# Exploring a minibinder interface with ubiquitinyl hydrolase 1

The target is ubiquitinyl hydrolase 1, and the sequence used here may cover just one domain of it. The binding site spans a helix and the neighbouring strands.

Target sequence: MENNVVLEIVRADTVDTYIRVGKKSYCEHYLHLWENEDPSPYLNSSFTHEVVSSELENPNVINFLVKANDVPTGIVKLIIDQPLDEHSAKDSLLAQKIYLLKSFSGMGIGQKVLRLIENYAIDLNKKLVWLDTMQKGKPLNFYLKNGFKINKESALTLPGAIPSEKPMWILTKQL

Starting minibinder, 65 residues long: MKILFFDIDDAREKSLFYSFLKEKGVKFLGAFIYDDYDYMLYYHKDEDGKEYLYIRRSKFLREPA

The predicted pose of the binder on its target:
């Protein structure tokens, strides 16, 4: 029962699928961060047709559908050149979004997705992969188990987030 | 279109793959896991208009220290 995991680049004809899966997975995991459980500030900044379509034209952004056994199960967004502290943009890749549908969590898919992201970063001659994760979030332990280390604090900055839920960690993995 | 396959667990094939990856116009197509291997796929159209698919595989993402 091995899941066949694929990262499929988002194209014009799959933008709507990316948005649907992205919104659903985000809402399954992160409603509690927002006043009145209203994630509109995030959804409107991230998961509109206009935003995602414009990302198709941005050479510094790459969006994927995650598919397991040909079923869309999640999304990935990478920022190819994004600096962190003394680490240059050329050397550093940001995994800005890694969201899996809740029904596919706990099946080893996330670990396989990280492996493929790291392979891509290595092919690009990156020295570092980094990301933000919620300090109170369950994914923190998953990333630590997969070789990420806490670098420093950050915070969710969009209006409408509950203040006590804003703290994040920046995590790094040396390649 | 020509398909070039690289097993980058072999040092010589790894070196060749990365030399091809440096060519202008190489685009990442996607990635997948099959059996015990990770596969990365790249498209390249060279200056003469010839089209290539680069398939590189590795057994594990981990690199030796």

All structures and outcomes here are computed predictions, with no experimental check.

At the start, the binder's second strand pairs with the backbone of target V5 and L7, while its side chains and others nearby meet the target helix from K112 to D123. Each step makes a mutation in the binder and compares it with the parent sequence, meaning the best design so far.

## Step 1: S58->Q

Binder S58, in the fourth strand, grazes target N119. Should we worry that S58->Q might harm binding?

Prediction: Yes, binding is expected to worsen.

The variant has no reliable pose, so the cause is unclear, though glutamine may be too long here. S58 stays.

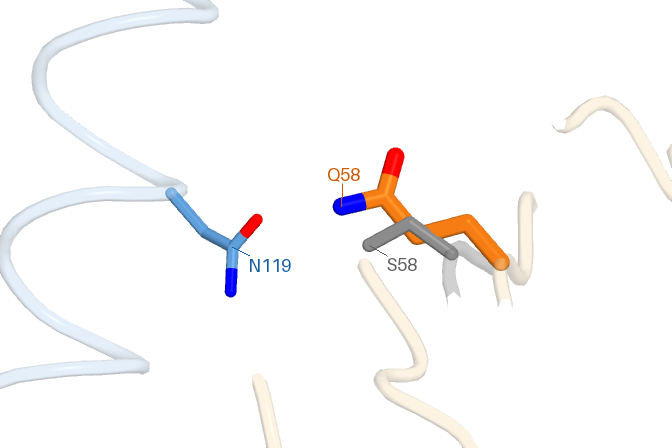
S58->Q is overlaid on the parent's pose near target N119, with the old side chain gray, the new one orange and target residues blue. Dashes in these pictures mark polar contacts in a single prediction; only those that persist from model to model count as bonds in the text.

## Step 2: L61->D

Binder L61 sits in a loop, without consistent target contact. Would you expect L61->D to destabilise the complex?

Prediction: No, the complex is likely much more stable.

D61 only brushes target R115, while binder D38 loses its packing against target L116 and binder R56 loses some contact with target N119. These contacts do not explain so large a gain, although a negative charge may suit the nearby arginine. L61->D joins the parent sequence.

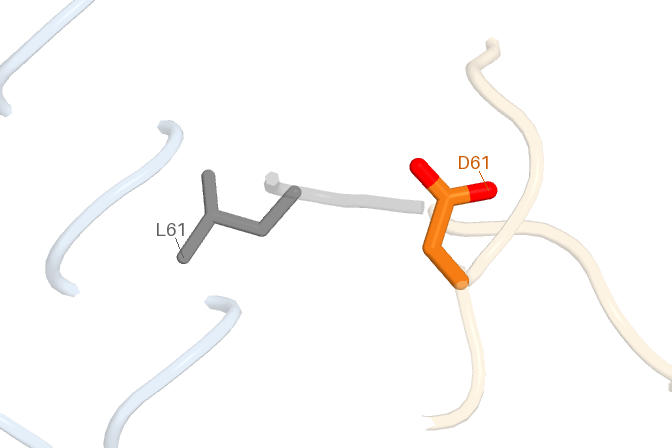
L61->D is shown with the old binder overlaid on the new pose.

## Step 3: M40->F

Binder M40, in the third strand, rests against target N119 and Y120. Would the binder bind better or worse after M40->F?

Prediction: Much worse, apparently.

No dependable binding arrangement emerges. Flexible methionine may fit against the helix where a rigid ring cannot, and M40 remains.

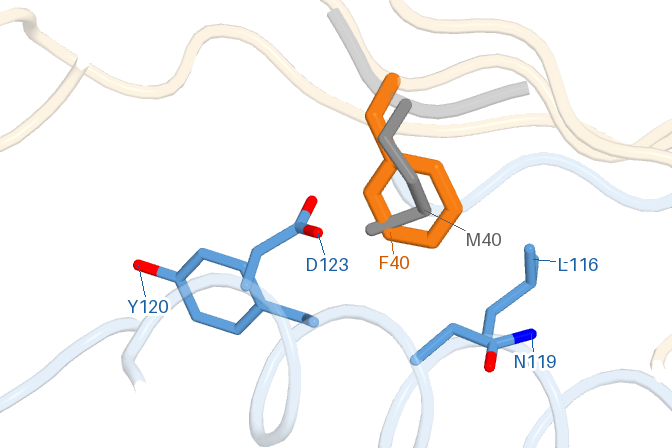
M40->F is shown with target L116, N119, Y120 and D123.

## Step 4: F28->N

Binder F28, in the second strand, nestles against target F64 and Y120. Does F28->N weaken or strengthen the association?

Prediction: It greatly weakens the modelled association.

The binder can no longer be placed with confidence. A small, polar amide is probably a poor substitute for a ring among these aromatic neighbours. F28 stays.

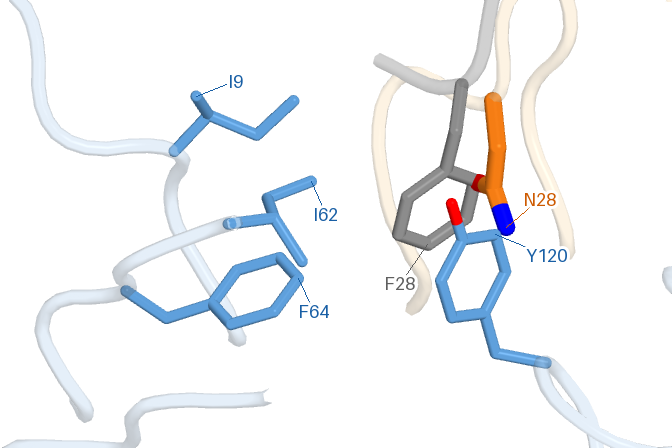
F28->N is overlaid on the parent's pose beside target I9, I62, F64 and Y120.

## Step 5: Y42->Q

Binder Y42, in the third strand, lies against target D123 and hydrogen bonds to it. Is there reason to fear that Y42->Q could wreck binding?

Prediction: Yes, binding is expected to worsen sharply.

The pose shifts, leaving Q42 in faint contact with target P59. Binder Y18 loses its hydrogen bond to target D123, and binder L21 and A31 lose their packing against target D123 and L116, respectively. Y42 may help position the whole binder, and it is retained.

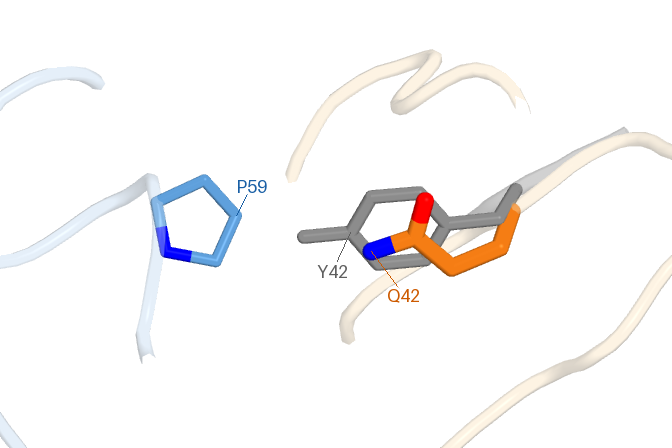
Y42->Q is shown near target P59, with the old binder overlaid on the new pose.

## Step 6: F17->K

Binder F17, in the first helix, leans on target D123. Would F17->K make the complex less stable?

Prediction: Yes, it is likely much less stable.

Despite its positive charge, K17 finds no lasting target partner. Some packing appears elsewhere, but binder R56 loses its hydrogen bond to the backbone of target N119. The ring may support local packing in a way lysine cannot. F17 stays.

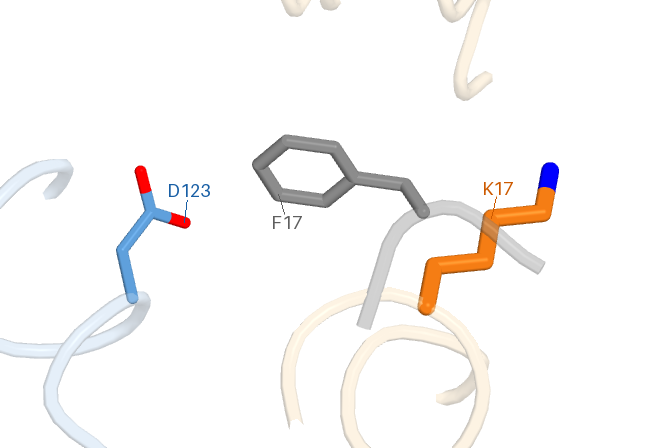
F17->K is shown with target D123.

## Step 7: L29->P

Binder L29, in the second strand, lightly contacts target I9 and R11. Is binding better or worse after L29->P?

Prediction: Far worse, as modelled.

There is no trustworthy pose. Proline restricts the backbone and lacks an amide hydrogen, so it may distort the strand that pairs with the target. L29 remains.

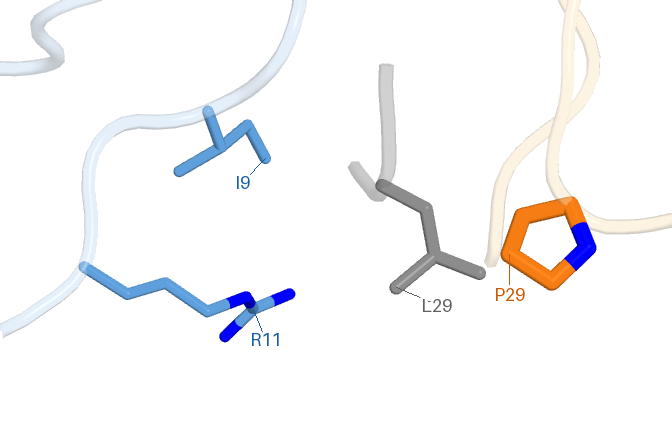
L29->P is overlaid on the parent's pose near target I9 and R11.

## Step 8: A31->L

Binder A31, on the same strand, shares a backbone hydrogen bond with target L7 and sits against target L116. Does A31->L loosen or tighten the association?

Prediction: It should loosen it considerably.

The variant's placement is uncertain. Leucine can make the same backbone bond, so the likelier problem is its bulk between the strand and the target helix. A31 stays.

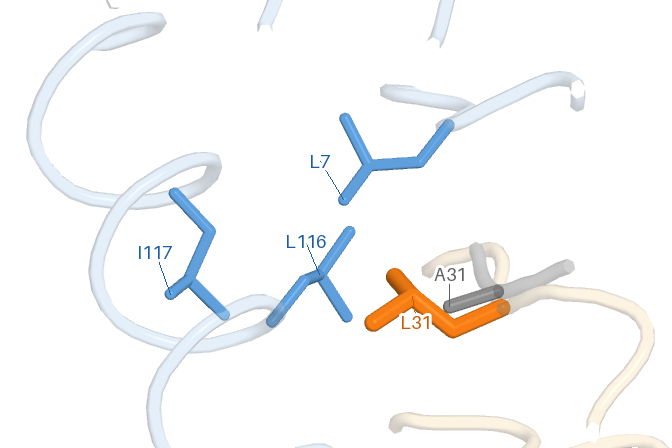
A31->L is overlaid on the parent's pose beside target L7, L116 and I117.

## Step 9: D38->I

Binder D38, in the third strand, forms a salt bridge with target R115 and a hydrogen bond with target N119. Should we worry about binding after D38->I?

Prediction: No, binding is expected to improve greatly.

I38 trades those polar bonds for packing against target N119. Binder R56 regains its lost contacts with that residue and binder F28 reaches target I9, although binder A31 loses its packing against target L116.

Isoleucine favors strand geometry, so it may steady the sheet as well as cover the target helix. Exposed salt bridges, meanwhile, often contribute little because water competes for both partners. D38->I joins L61->D in the parent sequence.

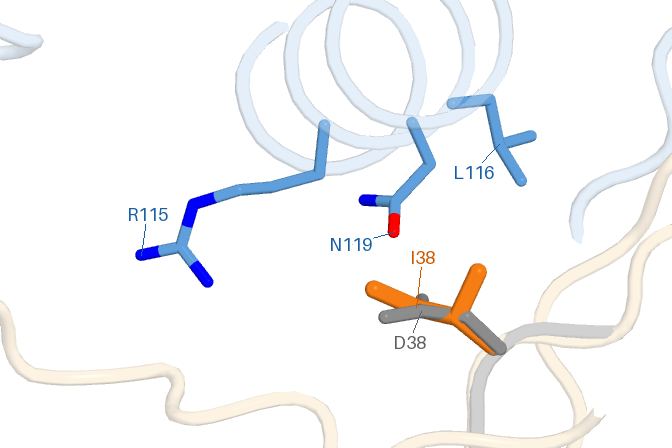
D38->I is shown with target R115, L116 and N119.

## Step 10: G30->R

Binder G30, in the second strand, skims target L7 and I9. Would you expect G30->R to destabilise the complex?

Prediction: Yes, the complex is likely destabilised.

R30 makes only marginal contact with target L7, while binder A31 recovers its packing against target L116. The contacts offer no clear explanation for the decline. G30 stays.

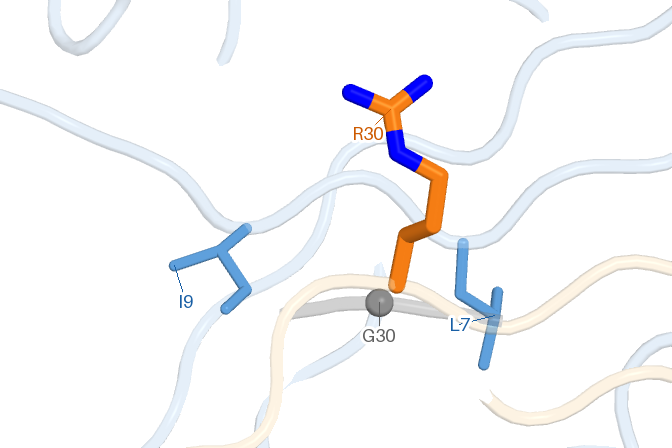
G30->R is shown with target L7 and I9.

## Step 11: I38->Q

Binder I38 rests on target N119. Would the binder hold on better or worse after I38->Q?

Prediction: Much worse, it appears.

The binder adopts a different pose, in which Q38 hydrogen bonds to target Q82. This suggests that isoleucine's nonpolar packing helps maintain the parent's arrangement. I38 remains.

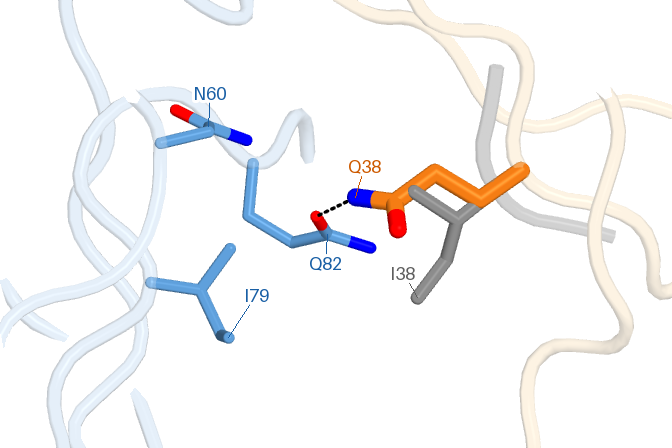
I38->Q is shown near target N60, I79 and Q82, with the old binder overlaid on the new pose.

## Step 12: P64->K

Binder P64, in the loop at the chain's end, just reaches target K145. Does P64->K weaken or strengthen the association?

Prediction: Neither, as the computed association is about the same.

K64 brushes target R115 instead. Exchanging one glancing contact for another probably matters little, and the parent sequence keeps P64.

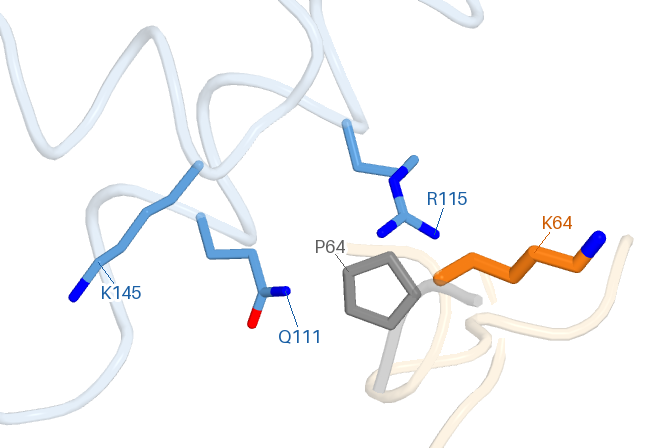
P64->K is shown with target Q111, R115 and K145.

## Step 13: Y42->R

Binder Y42 offers target D123 both packing and a hydrogen bond. Should we be concerned that Y42->R might spoil binding?

Prediction: Yes, binding is expected to be far poorer.

R42 forms a salt bridge with target D123, but that apparently cannot replace tyrosine's contribution. Together with the glutamine result, this suggests that the ring's shape matters alongside polar bonding. Y42 stays.

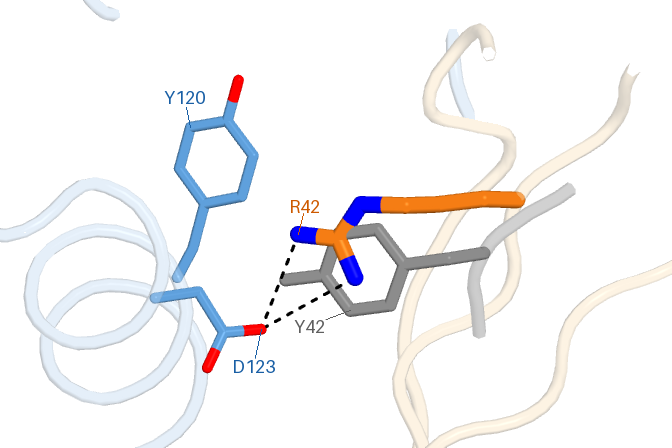
Y42->R is shown with target Y120 and D123.

## Step 14: F28->S

Binder F28 now sits among target I9, I62, F64 and Y120. Is F28->S likely to destabilise the complex?

Prediction: Yes, modelled stability falls steeply.

S28 retains packing only against target Y120, which binder Y42 now also contacts. Serine is probably too small and polar to cover this hydrophobic patch. F28 is retained.

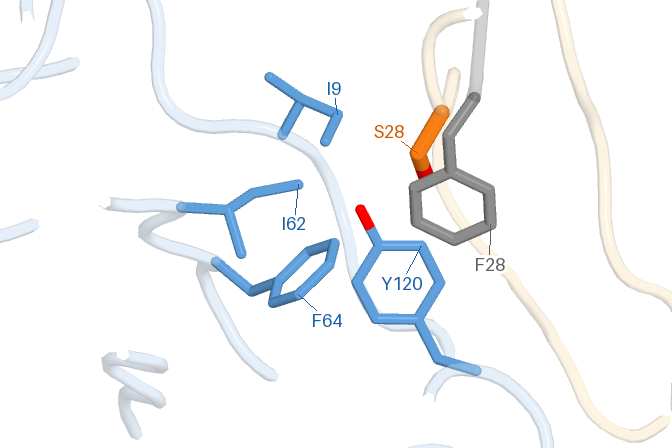
F28->S is shown with target I9, I62, F64 and Y120.

## Step 15: F60->Q

Binder F60, in a loop, lies across target K112 and R115. Would binding be better or worse with F60->Q?

Prediction: Much worse, as computed.

Q60 keeps only a light touch on target K112. A phenyl ring can cover the long carbon stems of lysine and arginine and attract their positive charges, which glutamine probably does less well. F60 stays.

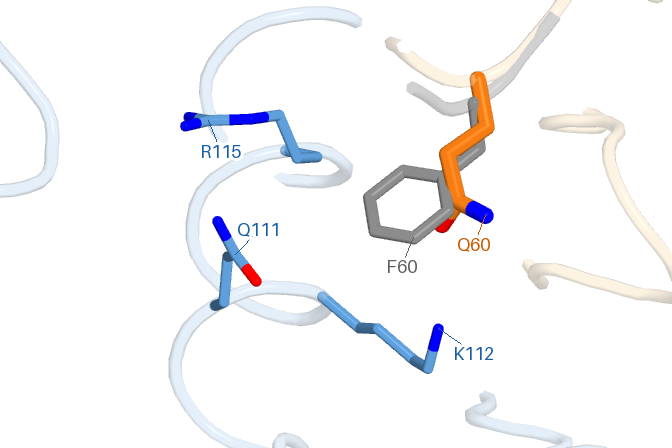
F60->Q is shown with target Q111, K112 and R115.

## Step 16: I38->N

Binder I38 sits against target N119. Does the I38->N variant associate more weakly or more strongly?

Prediction: It is expected to associate far more weakly.

No reliable pose is found. Aspartate, glutamine and asparagine all trail isoleucine here, suggesting a preference for a nonpolar, strand-favoring side chain. I38 stays.

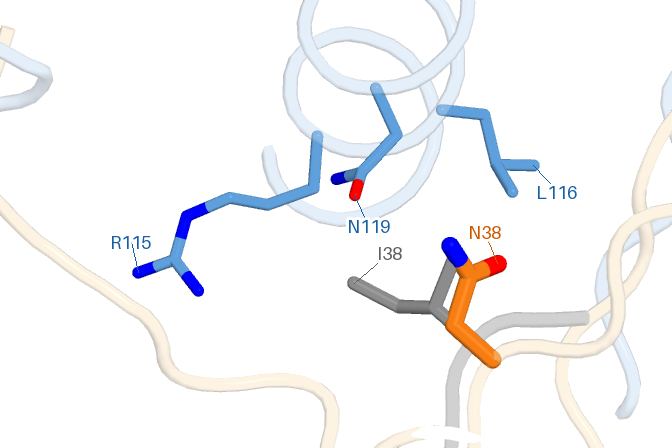
I38->N is overlaid on the parent's pose beside target R115, L116 and N119.

## Step 17: F28->Y

Binder F28 contacts target I9, I62, F64 and Y120, and F28->Y adds a hydroxyl to its ring. Should that worry us?

Prediction: Yes, binding is expected to deteriorate greatly.

The variant cannot be placed reliably. The hydroxyl may crowd the patch or become buried without a partner. Alongside asparagine and serine, this points to a need for both the size and the nonpolar character of F28, which remains.

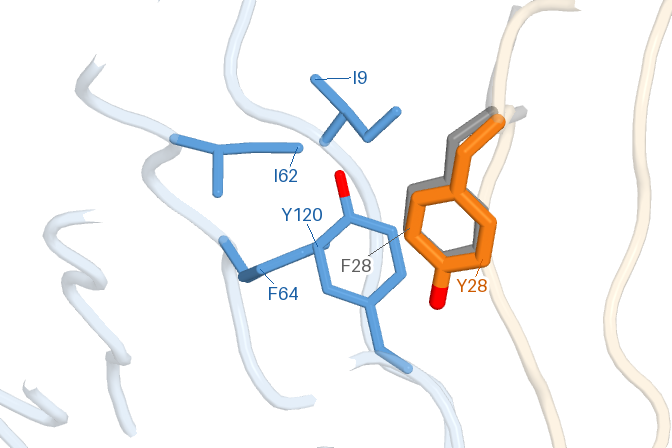
F28->Y is overlaid on the parent's pose among target I9, I62, F64 and Y120.

## Step 18: F17->R

In the current parent sequence, binder F17 grazes target D123. Would you expect F17->R to destabilise the complex?

Prediction: Yes, it is likely strongly destabilised.

The pose is too uncertain to interpret. Both lysine and arginine fare poorly despite the nearby acid, so phenylalanine may mainly support the binder's own structure. F17 stays.

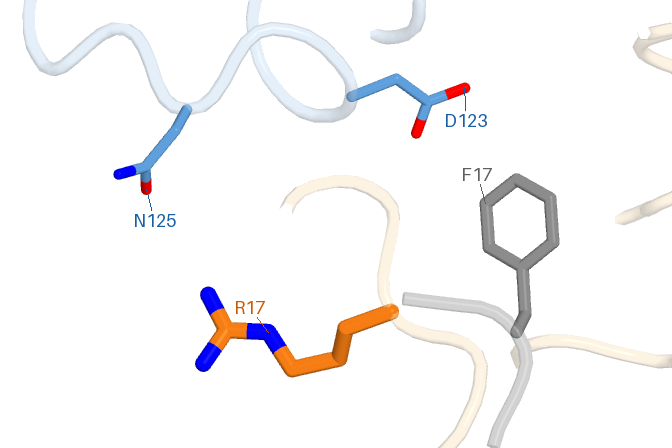
F17->R is overlaid on the parent's pose near target D123 and N125.

## The resulting design

The best design carries L61->D/D38->I and is predicted to bind far better than the starting minibinder, with a confidently modelled interface.

Final sequence: MKILFFDIDDAREKSLFYSFLKEKGVKFLGAFIYDDYIYMLYYHKDEDGKEYLYIRRSKFDREPA

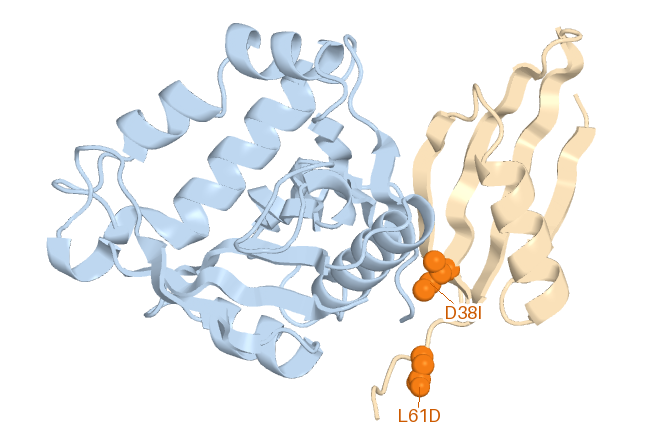
The final complex shows the target in pale blue, the binder in pale orange and the side chains changed by L61->D/D38->I as orange spheres.

## What this target wants from a binder

The predictions favor a strand that pairs with target L7 and V5 through the backbone of binder A31 and I33. Keep binder positions 30 and 31 small, and avoid proline at 29. At binder position 28, phenylalanine suits the target's hydrophobic patch far better than small polar residues or even tyrosine.

Along the target helix, the predictions favor nonpolar binder I38 and flexible binder M40 against target N119. Polar replacements at 38 and phenylalanine at 40 do poorly. Target D123 receives hydrogen bonds from binder Y18 and Y42 and a salt bridge from binder R56, though Y18 and R56 are not tested by mutation. Avoid trading the rings of binder F17 or Y42 for a positive charge simply because that acid is close.

In the binder's loop, the predictions favor aromatic F60 against target K112 and R115, followed by aspartate rather than leucine at 61. Overall, they favor preserving well-fitted packing, even where a salt bridge is on offer.